The target is a DUF1735 domain-containing protein from the Chryseobacterium group.

Target sequence: MKKYFTLLLLAIFGFAAVSCNDRNDDVIVQDNDTYSVVLDINNVNFAYNADDGYFISRSFTKPLVSTDVVLIYRKGSSAPDGSPVWQMIPRTLYLTGGNELDYDFDFSKNDIMIYANGNYDISTTPQYLNNQTFRVVLVPASAGGKNANVDYNNYESVIKYFNIDDSKVTSL

Starting minibinder sequence: MRLRRLGVFDLRYRGPKPKSPEEARRIVERELPDLLEGYRVILALYNPEQNSYIFMYVPDDPGLRFLFVRLSV

A model of the two together, with the target as the first chain:
């Protein structure tokens, strides 16, 4: 009987694991910071098929949770210091001769699709289809609460707000 | 087969320019009720470089894809 007292302390080393993580097991919710992830699609050429047009497809290793938000930024020209300039998509490029090229995307819990379309035959401008780099940012919608607190057009504002370390980025 | 149009749905609005993302969202949802049935807005922003509002809609059905509406003003 007195060993229950020690057993309670032993159950408590298992308990120290439990009280903190038992509540989290059913929810399977890590900290918002662990759900805020940056992934790169580096130096990729758009593929083509008749159903999707020009596209890039990537699958997530684990499905997103229902409150996750996918943001995608296209690498533009580098800044003078060599750092990349990230431009949010969806976006229209206004080109010469009235030509317009759109970078769009959609996603599911399992994957993303990035599309390139235009009002002209975009295969004639392969510089917008080849060697493209996109940065994918996964953020929990619940962590921010309101979009008025974050300028999602600005990559650096997003990284700062969600406390994301982008110094080491996994490929997608 | 014509299963899907993926990416961004473009809406050109010819009425009075909205003064906020919330006003712009009400316009989109009034103009596109059938497209947005079973969807909830999760992100609304204004892009001054593009002079447009971007809305991200999450489906109630988890088997469906998220979609965007771009409201050009």

All structures and changes in binding described here are computed by a predictive model, and none is measured experimentally.

## Trial 1

Met56→Gln alters a residue in the binder's third strand that rests against target Val69 and Phe107. Predicted affinity is higher, and the variant becomes the working design. Gln56 keeps the Phe107 contact and hydrogen-bonds to the backbone of target Val70. Glutamine has about the reach of methionine but ends in an amide, which probably suits this site by satisfying a backbone polar group among hydrophobic side chains.

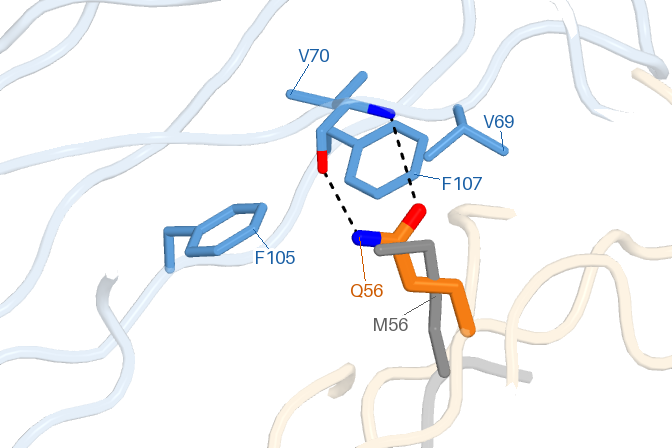
Met56→Gln, with the old side chain in gray, the new one in orange and target Val69, Val70, Phe105 and Phe107 in blue. Here and below, any dashes link polar atoms that lie close in one sampled model; a bond that most other predictions lack is treated as absent in the text.

## Trial 2

Ile42→Phe + Arg70→Tyr changes the binder's second and fourth strands. Ile42 touches target Val69, while Arg70 lies against target Pro90, hydrogen-bonds to Thr92 and forms a salt bridge with Asp104. The pair is predicted to be severely damaging and is dropped. The binder can no longer be placed reliably on the target. Crowding at position 42 and loss of the salt bridge are both plausible causes, but cannot be separated.

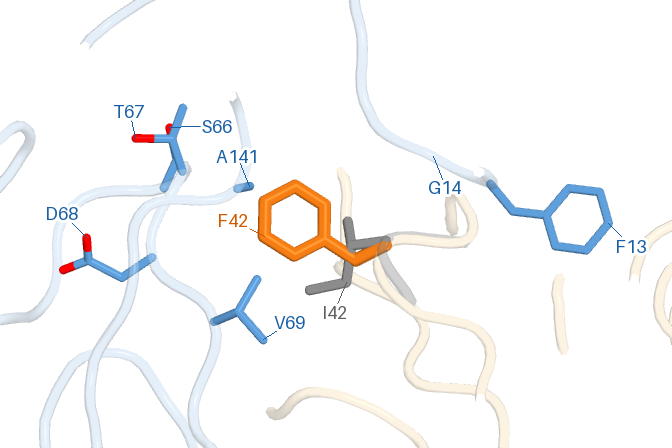
Ile42→Phe, shown with target residues including Thr67, Val69 and Ala141.

## Trial 3

Gln50→Ser shortens a binder loop residue that contacts target Arg91 and Thr92 and hydrogen-bonds to the Thr92 backbone. The variant is far inferior by the score, so the working design stands. Ser50 makes no consistent contact, and binder Leu45 also loses target Met88. Serine can form hydrogen bonds but is probably too short to span this gap.

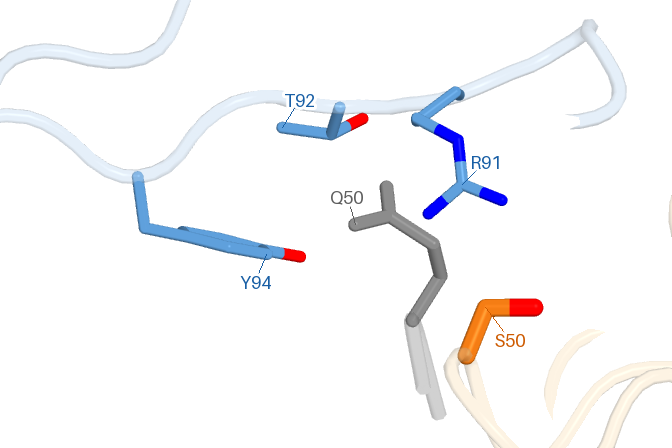
Gln50→Ser, shown with target Arg91, Thr92 and Tyr94.

## Trial 4

Phe68→Tyr adds a hydroxyl to a ring in the binder's fourth strand that sits against target Pro90 and Phe105. The mutation is predicted to be tolerated, without benefit, and is not adopted. Tyr68 keeps both contacts and also reaches target Phe107. Its hydroxyl finds no hydrogen-bond partner on the target, which may explain the neutral result.

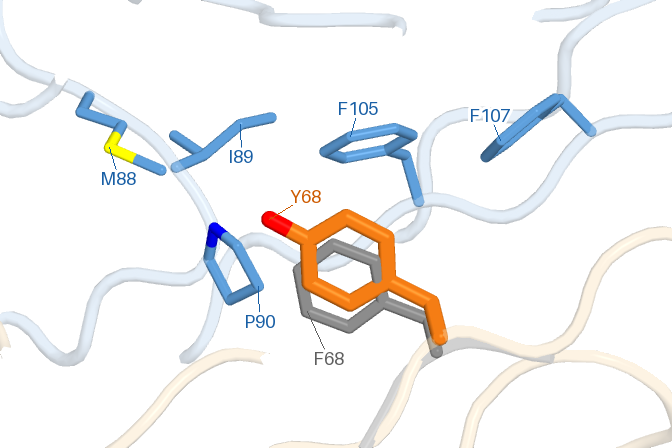
Phe68→Tyr, shown with target residues including Pro90, Phe105 and Phe107.

## Trial 5

Glu49→Gly + Phe66→Tyr alters two binder loops. Glu49 forms a salt bridge with target Arg91, and Phe66 touches target Phe107 and Ser108 while sharing a backbone hydrogen bond with Phe107. Predicted affinity is essentially unchanged, and neither mutation is kept. The binder shifts, with Gly49 bonding backbone to backbone with target Thr92. Tyr66 hydrogen-bonds to the backbone of target Val65 and contacts Phe107 and Lys109. These new bonds may offset the loss of the salt bridge and the Phe107 backbone bond.

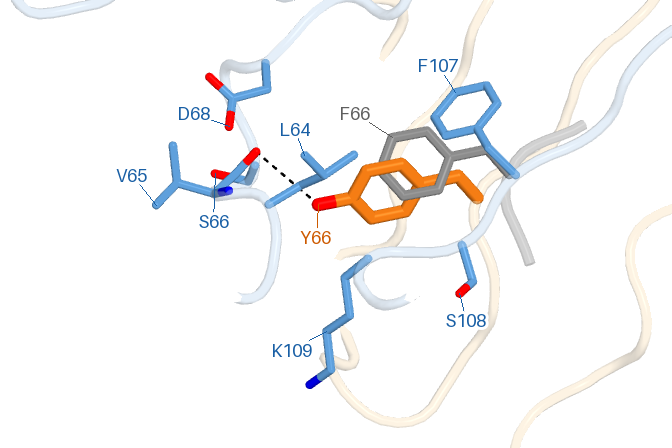
Phe66→Tyr, shown with target residues including Val65, Phe107 and Lys109.

## Trial 6

Arg5→Tyr replaces a binder loop residue that pairs with the charge of target Asp104 and leans on Tyr115. The substitution is computed to be unfavorable, and Arg5 stays. The binder changes position, and Tyr5 only grazes target Asp106. A neutral ring cannot replace the salt bridge to this acidic strand, which is a likely reason for the decline.

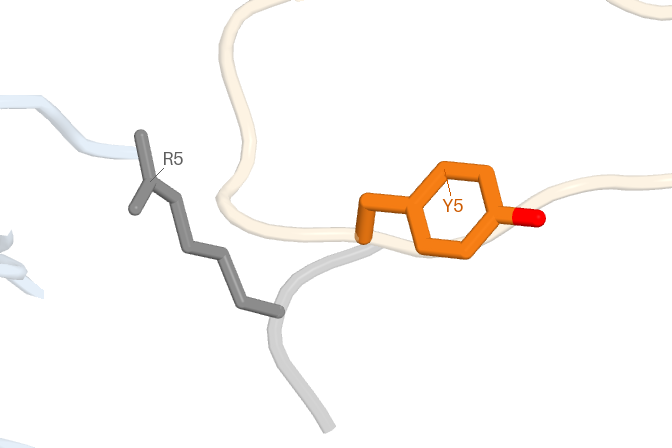
Arg5→Tyr, with the old binder laid onto the new pose and no target residue close enough to be drawn.

## Trial 7

Phe66→Ser + Phe68→Tyr changes the binder rings that meet target Phe107 and Ser108, and Pro90 and Phe105, respectively. The variant is equivalent by the score and is not carried forward. In a shifted pose, Ser66 retains the backbone pairing with target Phe107 and adds a side-chain hydrogen bond to that residue's backbone. Tyr68 again extends to Phe107. The ring at position 66 thus appears dispensable here, perhaps because the new contacts compensate.

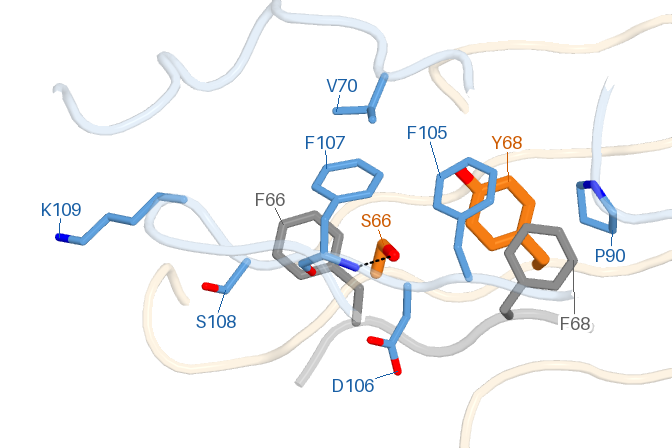
Phe66→Ser + Phe68→Tyr, shown with target residues including Pro90, Phe105, Phe107 and Ser108.

## Trial 8

Leu43→Ile + Arg70→Pro affects two binder strands. Leu43 lies against target Val69 and Tyr152, and Arg70 engages target Pro90, Thr92 and Asp104. Predicted affinity is lower, and the working design is retained. The binder moves, with Ile43 keeping the leucine's partners and Pro70 keeping only Pro90. The lost hydrogen bond and salt bridge, together with proline's poor fit in strands, point to position 70, although the trial does not isolate it.

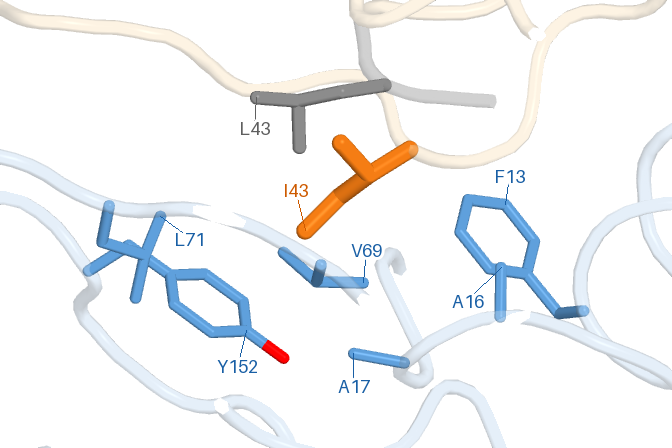
Leu43→Ile, shown with target residues including Val69, Leu71 and Tyr152.

## Trial 9

Ile42→Gln + Glu49→Met replaces the binder residues that touch target Val69 and pair with target Arg91, respectively. The combination is computed to be strongly unfavorable and is discarded. No reliable binding geometry emerges, so there are no new contacts to explain the result or to assign it to either mutation.

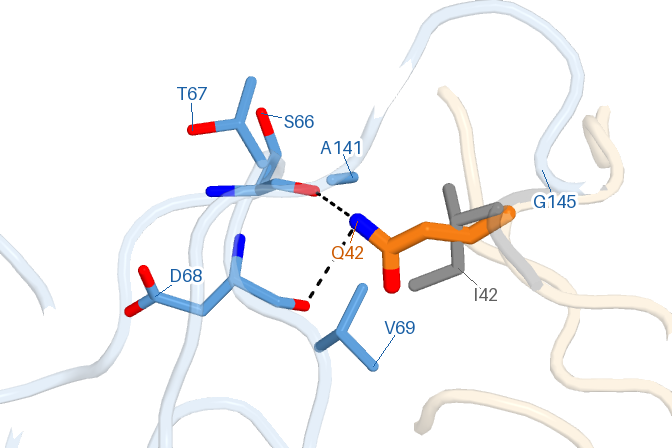
Ile42→Gln, shown with target residues including Thr67, Val69 and Ala141.

## Trial 10

Gln50→His puts a ring in place of the binder amide that lies along target Arg91 and bonds to the Thr92 backbone. Predicted affinity is much lower, and Gln50 remains. His50 merely brushes target Tyr94, and the backbone bond is gone. Histidine is larger than serine yet also makes no such bond, suggesting that the reach and geometry of the polar group matter more than bulk.

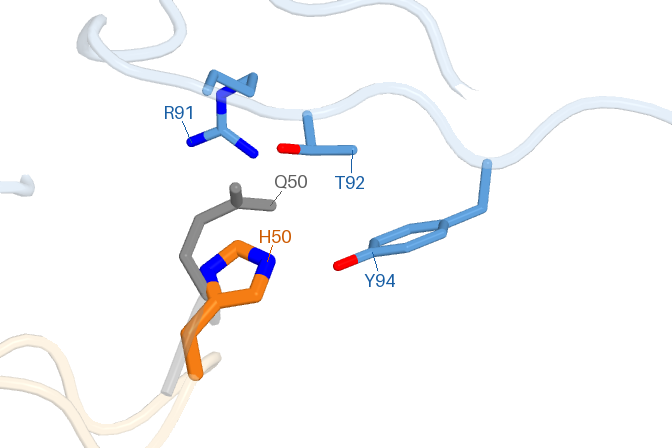
Gln50→His, shown with target Arg91, Thr92 and Tyr94.

## Trial 11

Val8→Ile + Gln50→Ser combines changes in the binder's first strand, where Val8 contacts target Asp104, Asp106 and Tyr115, and in the loop that meets target Arg91 and Thr92. The variant is far inferior by the score and is set aside. Ile8 touches target Asp104 and Phe105, while Ser50 again has no stable partner. Since Gln50→Ser alone causes a large decline, it probably suffices here, with no evident rescue by Ile8.

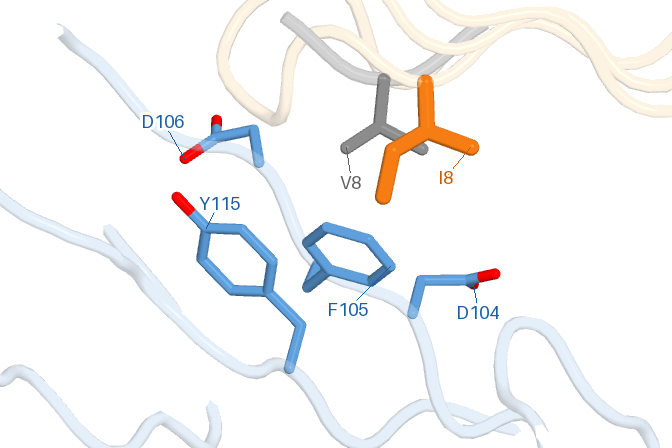
Val8→Ile, shown with target Asp104, Phe105, Asp106 and Tyr115.

## Trial 12

Leu6→Glu + Ser72→Arg introduces two charges into the binder. Leu6, in a loop, has marginal contact with target Asp106, and Ser72, in the fourth strand, has no regular partner. The pair is predicted to be advantageous, and both mutations enter the working design. Glu6 remains peripheral, whereas Arg72 hydrogen-bonds to target Thr92 and forms salt bridges with Glu100 and Asp102. A long cationic side chain reaching this acidic patch is a plausible explanation, although neither mutation is tested alone.

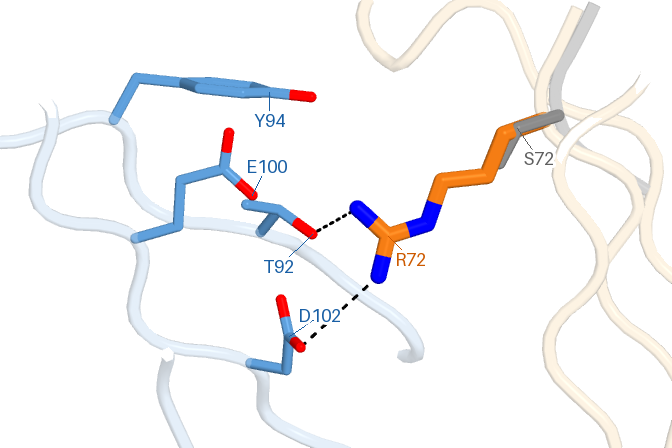
Ser72→Arg, shown with target Thr92, Tyr94, Glu100 and Asp102.

## Trial 13

Phe66→Tyr + Phe68→Leu alters binder Phe66, which now contacts target Ser66 and Phe107, and binder Phe68, which rests on target Pro90 and Phe105. Predicted affinity is much higher, and this variant becomes the working design. Tyr66 hydrogen-bonds to the backbone of target Val65, pairs backbone to backbone with Phe107, and touches Phe107 and Ser108. Leu68 preserves the former ring's contacts, and binder Asn47 gains a hydrogen bond to target Asn153.

The smaller leucine may let the tyrosine make both bonds at once. Because Tyr66 brings no net gain alongside Gly49 in trial 5, the improvement can be assigned only to the pair in this background.

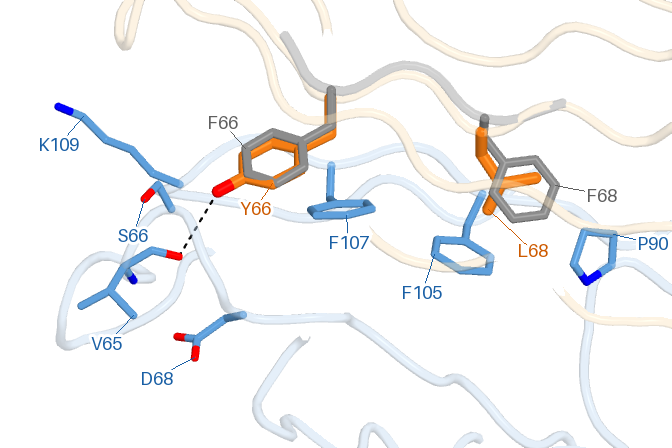
Phe66→Tyr + Phe68→Leu, shown with target residues including Val65, Pro90, Phe105 and Phe107.

## Trial 14

Met1→Gln + Gln50→Ser changes the binder's first residue, which skims target Asn117 and Gly118, and the glutamine that contacts target Arg91 and the Thr92 backbone. The pair is computed to be unfavorable and is not kept. Neither new residue holds a consistent contact. In line with the earlier serine variants, loss of the Thr92 hydrogen bond is the likelier cause.

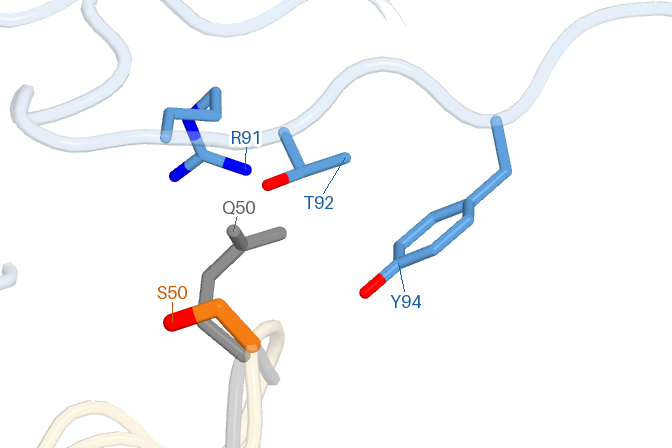
Gln50→Ser, shown with target Arg91, Thr92 and Tyr94.

## Trial 15

Gln50→Asp + Leu71→Phe replaces the same partner of target Arg91 and Thr92, along with a residue in the binder's fourth strand that has no persistent target contact. The combination is predicted to be highly damaging, leaving the working design unchanged. Asp50 only grazes Arg91 and Thr92, Phe71 remains unengaged, and binder Asn47 loses its bond to target Asn153. Aspartate is shorter than glutamine and cannot donate a side-chain hydrogen bond to a backbone carbonyl, which probably contributes.

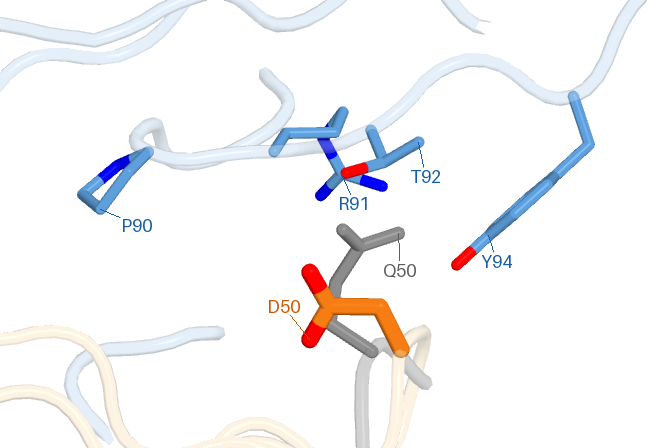
Gln50→Asp, shown with target Pro90, Arg91, Thr92 and Tyr94.

## Trial 16

Gln50→Asp alone exchanges the binder amide bonded to the target Thr92 backbone for a carboxylate. The variant is inferior by the score and is not adopted. Asp50 makes only glancing contact with target Pro90 and Arg91, forming no salt bridge that might make up for the lost hydrogen bond. The decline is smaller than in trial 15, so Phe71 may add a penalty there, though it has no target contact to explain one.

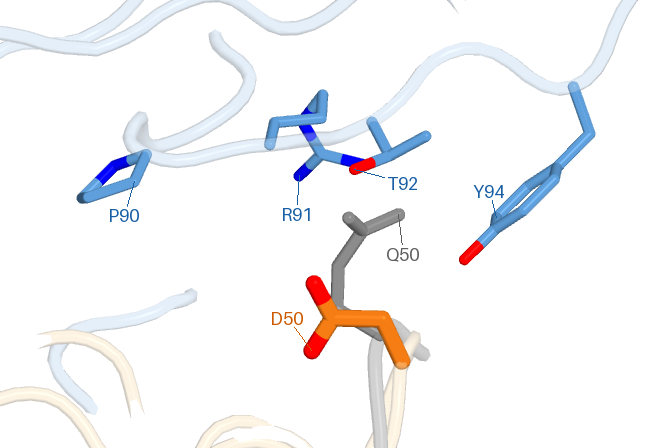
Gln50→Asp, shown with target Pro90, Arg91, Thr92 and Tyr94.

## Trial 17

Ile42→Glu + Leu45→Met alters the binder's second strand, where Ile42 touches target Val69 and Ala141, and Leu45 touches target Met88 and Tyr152. Predicted affinity is about the same, and the working design is retained. Glu42 trades Val69 for target Thr67 while keeping Ala141, and Met45 preserves both hydrophobic contacts. Position 42 can apparently accept a polar residue, so polarity there is unlikely to explain trial 9 by itself.

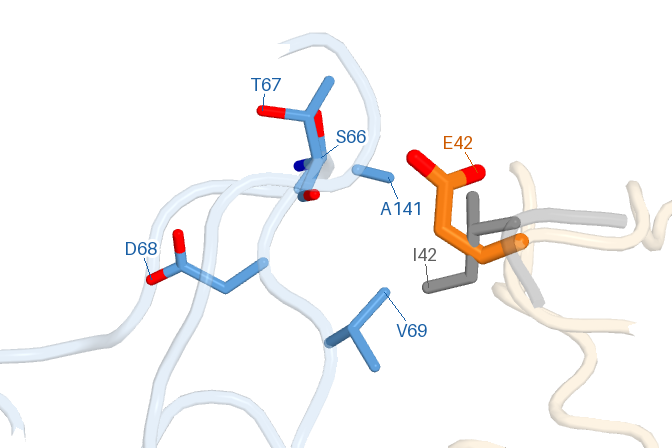
Ile42→Glu, shown with target residues including Thr67, Val69 and Ala141.

## Final design

The highest-ranked variant is the working design from trial 13, which carries Leu6→Glu + Met56→Gln + Phe66→Tyr + Phe68→Leu + Ser72→Arg. It is far superior to the start by the score, and its interface is predicted with confidence.

Final sequence: MRLRREGVFDLRYRGPKPKSPEEARRIVERELPDLLEGYRVILALYNPEQNSYIFQYVPDDPGLRYLLVRLRV

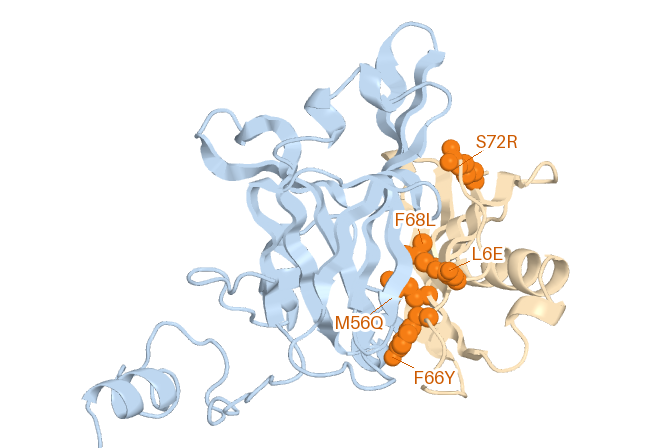
The final complex, with the target in pale blue, the binder in pale orange and the side chains that differ from the start as orange spheres.

The predictions favor a binder whose side chains hydrogen-bond to the target's backbone. Gln50, bonded to target Thr92, is the clearest case, since every replacement tried lowers predicted affinity. Glutamine is also preferred to methionine at position 56, where it reaches target Val70. Tyr66, bonded to target Val65 and Phe107, is favored together with a hydrophobic Leu68 against target Pro90 and Phe105.

The target's acidic residues favor long cationic partners. In the final model, binder Arg72 pairs with target Asp102 and binder Arg65 with target Asp106 and Asp111, and variants lacking binder Arg5 or Arg70 rank lower. Binder Leu43 and Leu45 provide hydrophobic contact with target Val69, Met88 and Tyr152, although only conservative replacements are tried there.

The predictions argue against serine, histidine or aspartate at binder position 50 and tyrosine at position 5. Tyrosine or proline at 70, phenylalanine or glutamine at 42 and methionine at 49 also warrant caution, with less certainty because each appears only alongside another mutation.